# Minibinder variants against a LUD domain-containing protein

The target was a LUD domain-containing protein from Actinomycetes, possibly a single domain of the full protein. Its binding site consisted of a strand open to backbone pairing, a neighbouring hydrophobic patch and the loops around them.

Target sequence: MSGIDEDINAIGQYDAIRPGTLAIDRATGADEIRRLAASPEFVVNSVAAVTETGSLVLASGSGSQLPANAGGAAHAVWIVGAQKVVPDLSTALRRIEEHALPLENARAQAVYGMPSAVNRLLILNAEPRPGRGTVLLLREAIGY

Starting design, an 80-residue minibinder: GRALKIELYVPPGSDDPNIVAARVHVENDNGRYIEIIVEMERQPGEPDDPDEVITPSLERQQEVIDVLREMGFRHLEPPQ

Folding the sequences together gives this model.
């Protein structure tokens, strides 16, 4: 189980999946856990950036949190520190590459002895289902 | 973007009696809606009951918009 990739966006993903996942023997149920994590009732995640135009950007190395955020979860809460509000998508992508990834690489090297990588990006330009997605905007810096 | 509706309510799980949450329904540049929540300092008469949701005064709505502009949503417009 890699925690390296989730740290770019800050952690919390596994605590929000459906209760049935907690009952599974992890030694024999890893595939079942993966499938259940894709479509939980709730997902809570930090994001790498939110644009003034309303787009959200999530970055992941493993991609494990992305299906739930993209649409699999019935409800999503996206936690964003104000420092992650950026003018546009190009700024968001530059911020990920130049700021967040170097900090996550340093942490991953210290903890796991290996670098992290942005292997997947999820861009959410809109949430058309009323009530599915909520941005929780915090005044204090959280994450990278 | 343009705020379409602003509501104030007690944030779930909060122990701070001086805080309310503002829920702002924003029409983004893609013509879709996104919901943004930000904490505000409570003013007299604002919710202190977890079940209470209000629409604040126009002046208070502008204060919420000003906070969001300061936090990076520089072009956000208030409700018409």
């Amino acid at each position: 189980m890699s925690g390296i990739d989730e740290d770019i966006n800050a952690i919390g993903q596994y605590d929000a999946i459906r209760p049935g996942t907690l009952a599974i023997d992890r030694a024999t149920g890893a595939d079942e856990i993966r499938r259940l994590a894709a479509s939980p009732e709730f997902v809570v995640n930090s994001v790498a950036a939110v644009t003034e135009t309303g787009s959200l950007v999530l970055a992941s190395g493993s991609g494990s949190q992305l299906p739930a955020n993209a649409g699999g979860a019935a409800h999503a809460v996206w936690i964003v520190g104000a420092q992650k509000v950026v003018p546009d998508l190009s700024t968001a992508l530059r911020r990920i590459e130049e700021h967040a990834l170097p900090l996550e690489n340093a942490r991953a090297q210290a903890v796991y002895g290996m670098p992290s990588a942005v292997n997947r990006l999820l861009i959410l330009n809109a949430e058309p289902r009323p009530g599915r997605g909520t941005v929780l905007l915090l005044r204090e810096a959280i994450g990278y | 973007g343009r705020a379409l509706k602003i509501e104030l309510y007690v944030p779930p799980g909060s122990d701070d009696p001086n805080i309310v949450a503002a829920r702002v329904h924003v029409e983004n540049d893609n013509g879709r809606y996104i919901e943004i929540i930000v904490e505000m300092e409570r003013q007299p008469g604002e919710p202190d009951d977890p079940d209470e949701v209000i629409t604040p005064s126009l002046e208070r709505q502008q204060e919420v918009i000003d906070v969001l502009r300061e936090m990076g949503f520089r072009h956000l417009e208030p409700p018409q």

All structures and binding outcomes here were predicted by computer modelling of the interface, and none was measured.

In the starting design, the binder's third strand paired with target V135 and L137, while binder M71, F73 and R74 met the adjoining surface. Each trial made one swap in the incumbent, the best design up to that point, and was judged against it.

## Trial 1: R74S

R74S was predicted to weaken binding. The binder's loop arginine had formed a salt bridge with target E52, which a short, neutral serine cannot reproduce. Losing that charge pair was the likely cause, although the variant could not be placed reliably on the target.

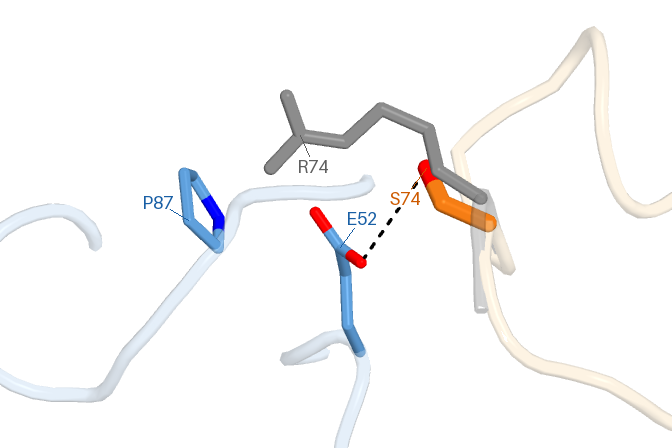
R74S beside target E52 and P87, with the old side chain in gray, the new one in orange and target residues in blue. The close-ups each come from a single predicted structure, whose polar contacts are dashed; the text follows the consensus of the predictions, so the two can differ.

## Trial 2: F73E

With F73E, the design was predicted to bind far more weakly. In the same binder loop, F73 had rested against target V50, E52, V85 and L137. The variant had no dependable pose, but glutamate would presumably bring a charge into a largely hydrophobic patch, close to the like-charged E52.

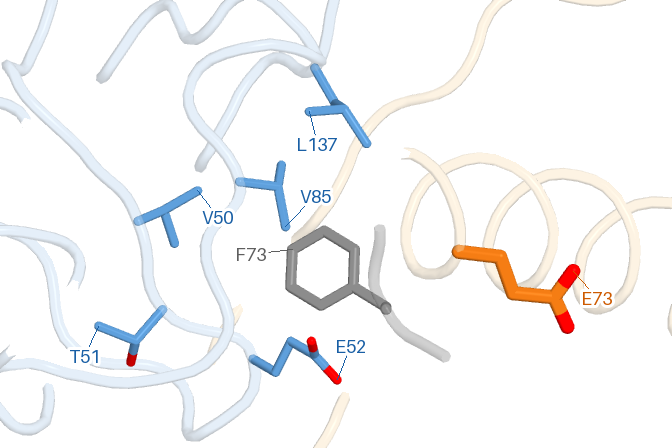
F73E laid onto the earlier design's pose, with target V50, E52, V85 and L137.

## Trial 3: F73V

F73V was also predicted to weaken binding greatly, and its placement was uncertain. Valine kept the position nonpolar, so hydrophobicity alone seemed insufficient. Spanning target V50, V85 and L137 probably took the reach and broad face of the phenyl ring.

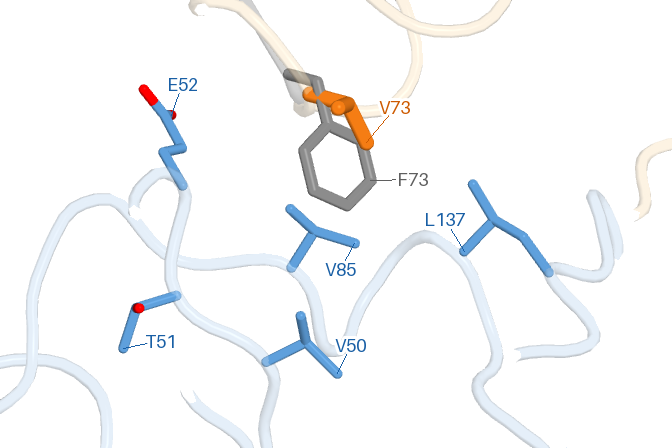
F73V among target V50, E52, V85 and L137.

## Trial 4: E35D

The E35D variant was predicted to bind more tightly and became the incumbent. On the binder's third strand, glutamate had hydrogen-bonded to target T134. Aspartate gave up that bond, kept the packing on T134 and the backbone pairing with V135, and added a backbone hydrogen bond with target G133. The shorter side chain may have let the strands pair over a longer stretch.

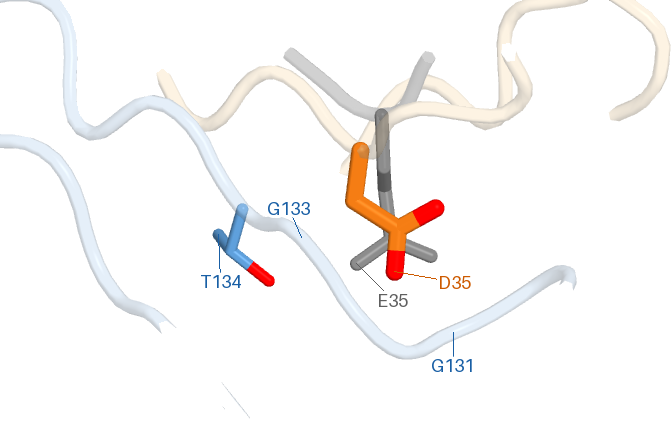
E35D with target G131, G133 and T134.

## Trial 5: G72H

Much weaker binding was predicted for G72H. The binder's loop glycine had only grazed target E52 and V85, and the histidine variant gave no trustworthy pose. Glycine allows backbone angles that other residues resist, so it may have supported the turn that presented binder F73 and R74.

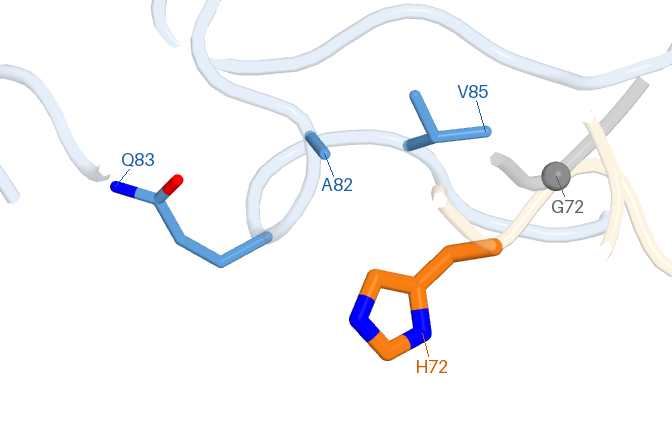
G72H near target A82, Q83 and V85.

## Trial 6: N30W

N30W was predicted to weaken binding. Asparagine in this binder loop had hydrogen-bonded to the backbone of target N125, whereas tryptophan merely brushed target T53. The bond between binder D35 and target G133 also disappeared. The large ring apparently found too little packing to repay those losses.

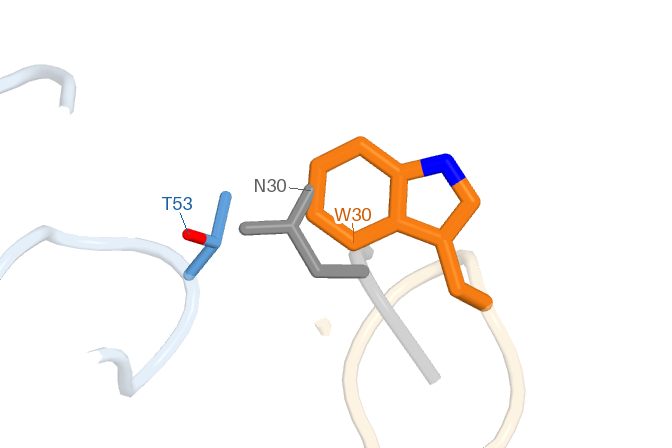
N30W beside target T53, with the old binder laid onto the new pose.

## Trial 7: Y33V

The design carrying Y33V was predicted to bind more weakly. Valine preserved this strand position's backbone pairing with target E127 but lost the tyrosine's contact with P130. Binder D35 also lost its bond to target G133 and its packing on T134. Aromatic rings stack well on proline, and that contact may have steadied the strand.

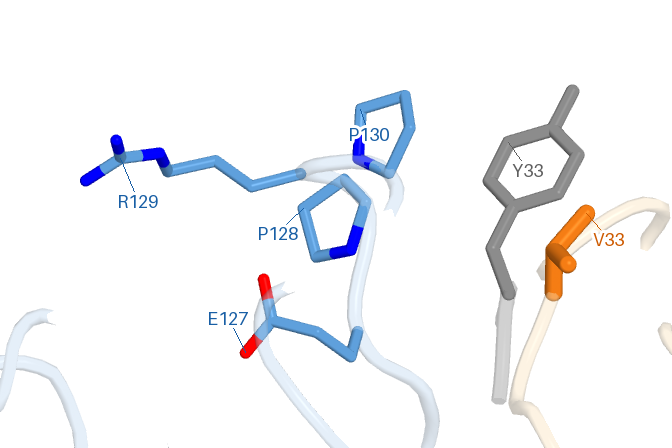
Y33V with target E127, P128, R129 and P130.

## Trial 8: I37F

I37F was predicted to weaken binding sharply. Binder I37 had packed against target T134 and L136 while its backbone paired with V135 and L137. No reliable arrangement emerged with phenylalanine, whose bulkier ring may have crowded the paired strands where the branched isoleucine had fitted.

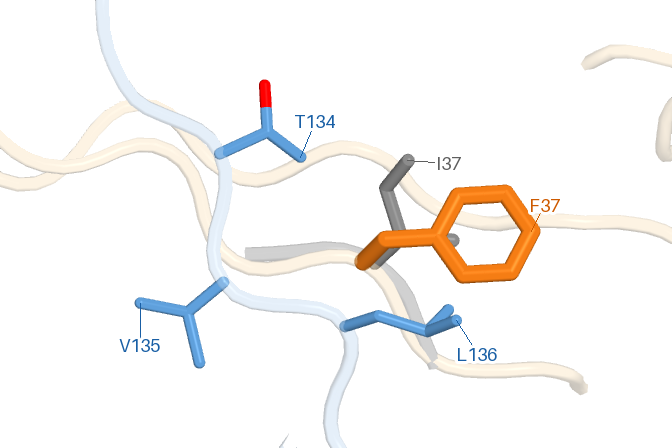
I37F against target T134, V135 and L136.

## Trial 9: G1M

With G1M, the design was predicted to bind far more tightly, and the swap joined E35D in the incumbent. Glycine at the binder's N-terminus had made no lasting contact, whereas methionine lay against target T53. Its long, flexible side chain plausibly buried enough new surface to outweigh a lost contact between binder I34 and target W78.

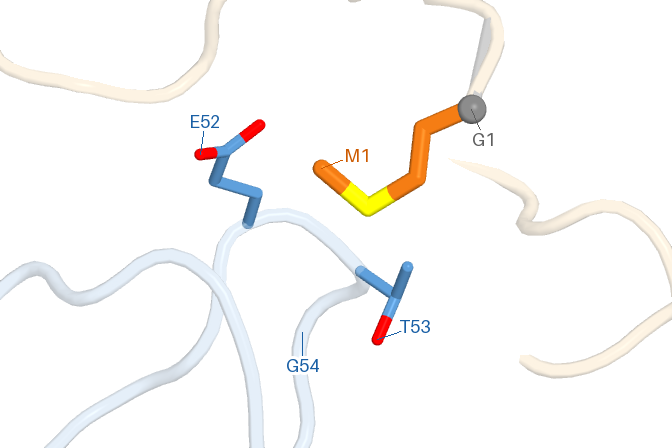
G1M beside target E52, T53 and G54.

## Trial 10: L68V

L68V left predicted binding about the same and was not kept. The leucine in the binder's helix had lightly touched target L137, and valine made no steady contact. Elsewhere, binder V38 gained packing on target L137 and binder M71 on L138, while binder R74 lost its packing on target E52. These shifts may have cancelled out.

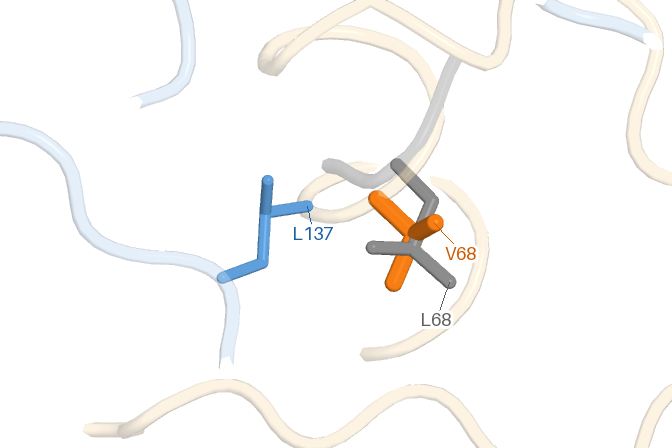
L68V near target L137.

## Trial 11: I34K

The I34K variant was predicted to bind much more weakly. Isoleucine on the binder's third strand had sat against target V135, and the lysine variant could not be positioned with confidence. Burying a charged amine on this nonpolar surface was probably costly.

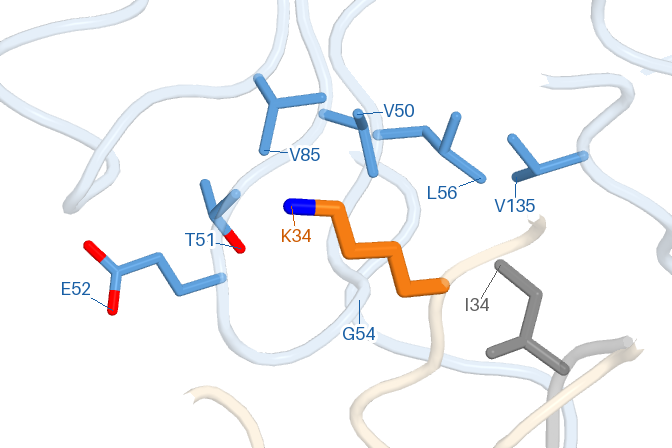
I34K laid onto the earlier design's pose, with target residues including V50, L56, V85 and V135.

## Trial 12: M71Y

M71Y was predicted to weaken binding greatly. Like the methionine in the binder's helix, tyrosine contacted target A82, L137 and R139, and it even added a hydrogen bond to R139. The contacts did not explain the result, though a rigid ring may have fitted less comfortably than a flexible chain.

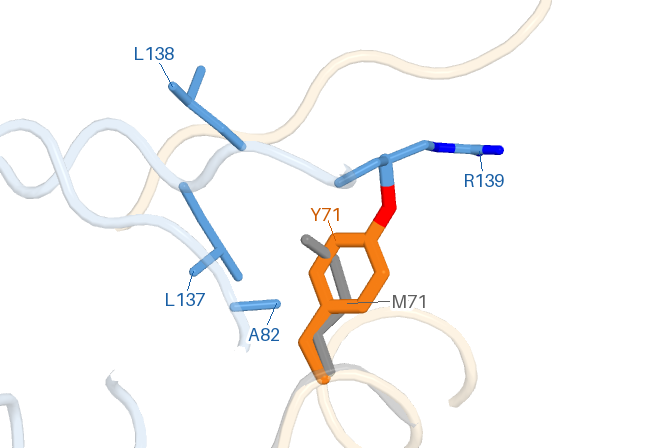
M71Y with target A82, L137, L138 and R139, the old binder laid onto the new pose.

## Trial 13: V67Y

Predicted binding was essentially unchanged by V67Y, so the incumbent stayed. Valine in the binder's helix had scarcely reached target R139, whereas tyrosine packed against it. Binder E70 gained a salt bridge with R139 and binder M71 gained contact with target L138, but binder E39 lost its backbone hydrogen bond to R139. The arginine seemed to trade partners without net benefit.

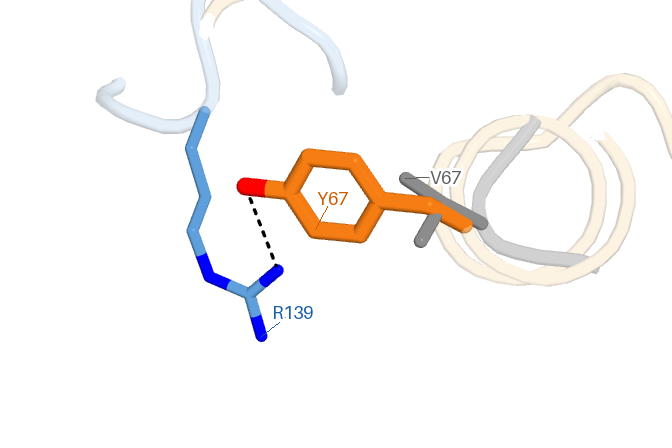
V67Y beside target R139.

## Trial 14: R32V

R32V was predicted to weaken binding. In the incumbent, this arginine on the binder's third strand lay along target A126, E127 and P128. Valine reached only A126, apparently giving up contact with the loop and gaining nothing in return.

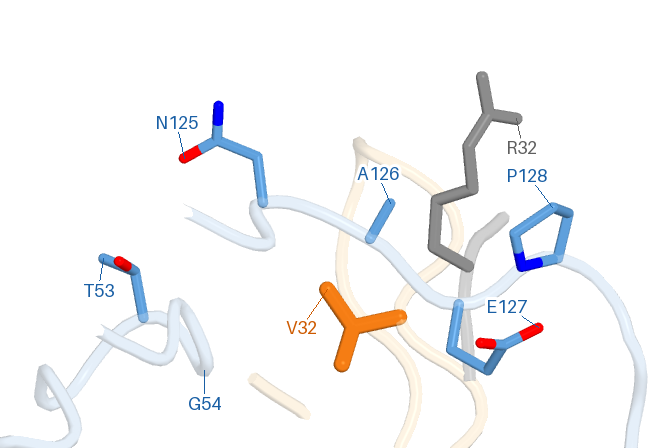
R32V with target G54, N125, A126, E127 and P128.

## Trial 15: L68Y

The L68Y variant was predicted to bind more weakly. Tyrosine lost the leucine's glancing contact with target L137, although binder I34, I36 and V38 gained packing on target W78, V135 and L137, respectively. Those gains left the decline unexplained. Since valine had been tolerated here, the larger ring may have disturbed the seating of the binder's helix.

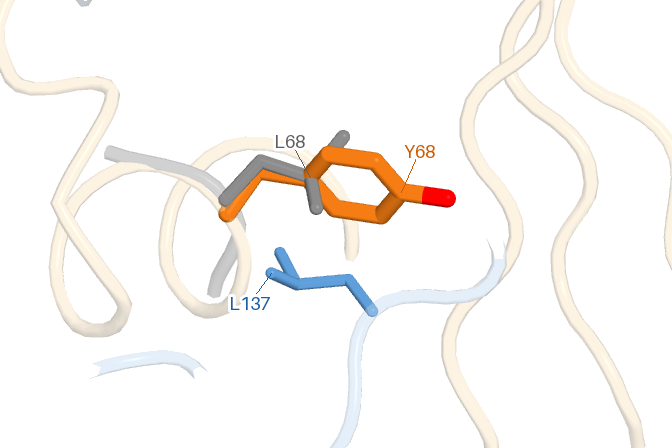
L68Y near target L137.

## Trial 16: R32G

R32G was predicted to strengthen binding greatly and was carried forward with G1M and E35D. Glycine only skimmed target A126 and E127, giving up the arginine's packing along that loop. However, binder N28 now packed against target G54 and hydrogen-bonded to the backbones of G54 and N125, the latter a bond also seen in the starting design. Removing the side chain may have given N28 room or backbone freedom to settle, which the branched valine had not offered.

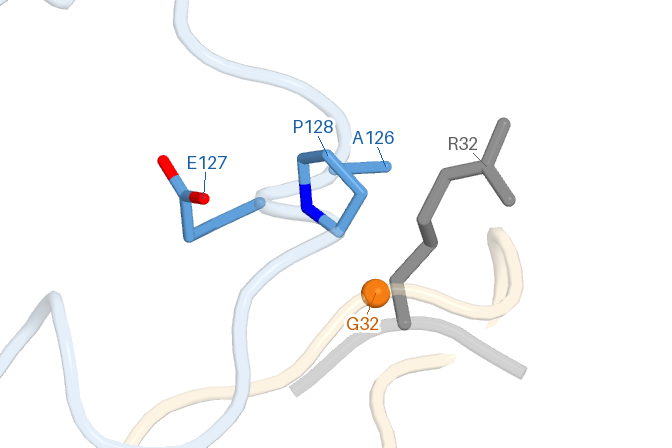
R32G beside target A126, E127 and P128.

## Trial 17: Y33R

Y33R made no appreciable difference to predicted binding and was not adopted. Arginine retained the backbone pairing with target E127 and the packing on P130, but not the tyrosine's contact with P128. Binder R74 gained a backbone hydrogen bond to target E52. Taken with Y33V, this suggested that reaching P130 mattered more than having a ring.

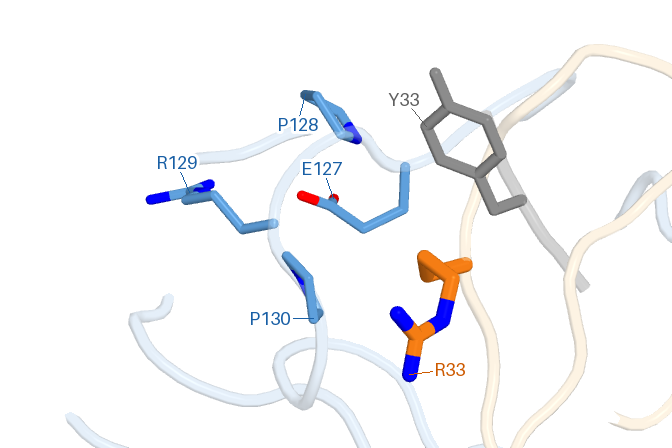
Y33R with target E127, P128, R129 and P130.

## The combination of G1M, R32G and E35D

The best design overall came from trial 16. It carried G1M, R32G and E35D, had a confidently modelled interface and was predicted to bind far more tightly than the start.

Final sequence: MRALKIELYVPPGSDDPNIVAARVHVENDNGGYIDIIVEMERQPGEPDDPDEVITPSLERQQEVIDVLREMGFRHLEPPQ

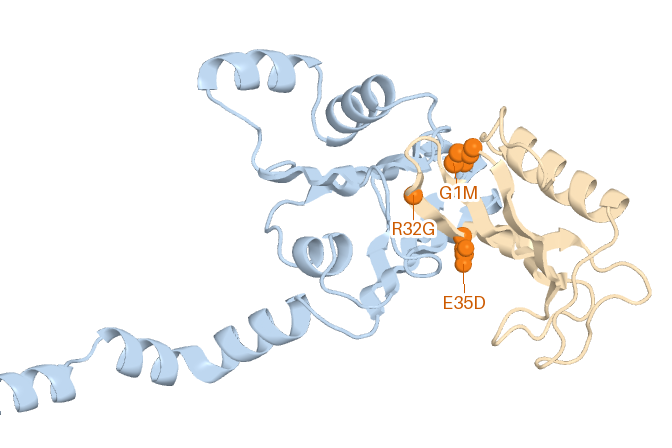
The whole final complex, with the target in pale blue, the binder in pale orange and the side chains that differ from the start as orange spheres.

## What the target wanted from a binder

The predictions favored a binder strand paired with the backbone of target E127, G133, V135 and L137. Along it, they preferred aspartate at binder position 35, isoleucine at 34 and 37, and a side chain at 33 long enough to reach target P130. Glycine did best at 32, probably by letting binder N28 engage target G54 and N125.

Around the strand, they favored phenylalanine at binder position 73 over target V50, V85 and L137, flexible methionines at 1 and 71, glycine at 72, and arginine at 74 opposite target E52. The swaps tried at binder positions 67 and 68 offered no gain.

The predictions argued against charge at binder positions 34 and 73, larger rings at 30, 37, 68, 71 and 72, valine at 32, 33 and 73, and serine at 74. Extra contacts alone did not guarantee tighter predicted binding, particularly around target R139.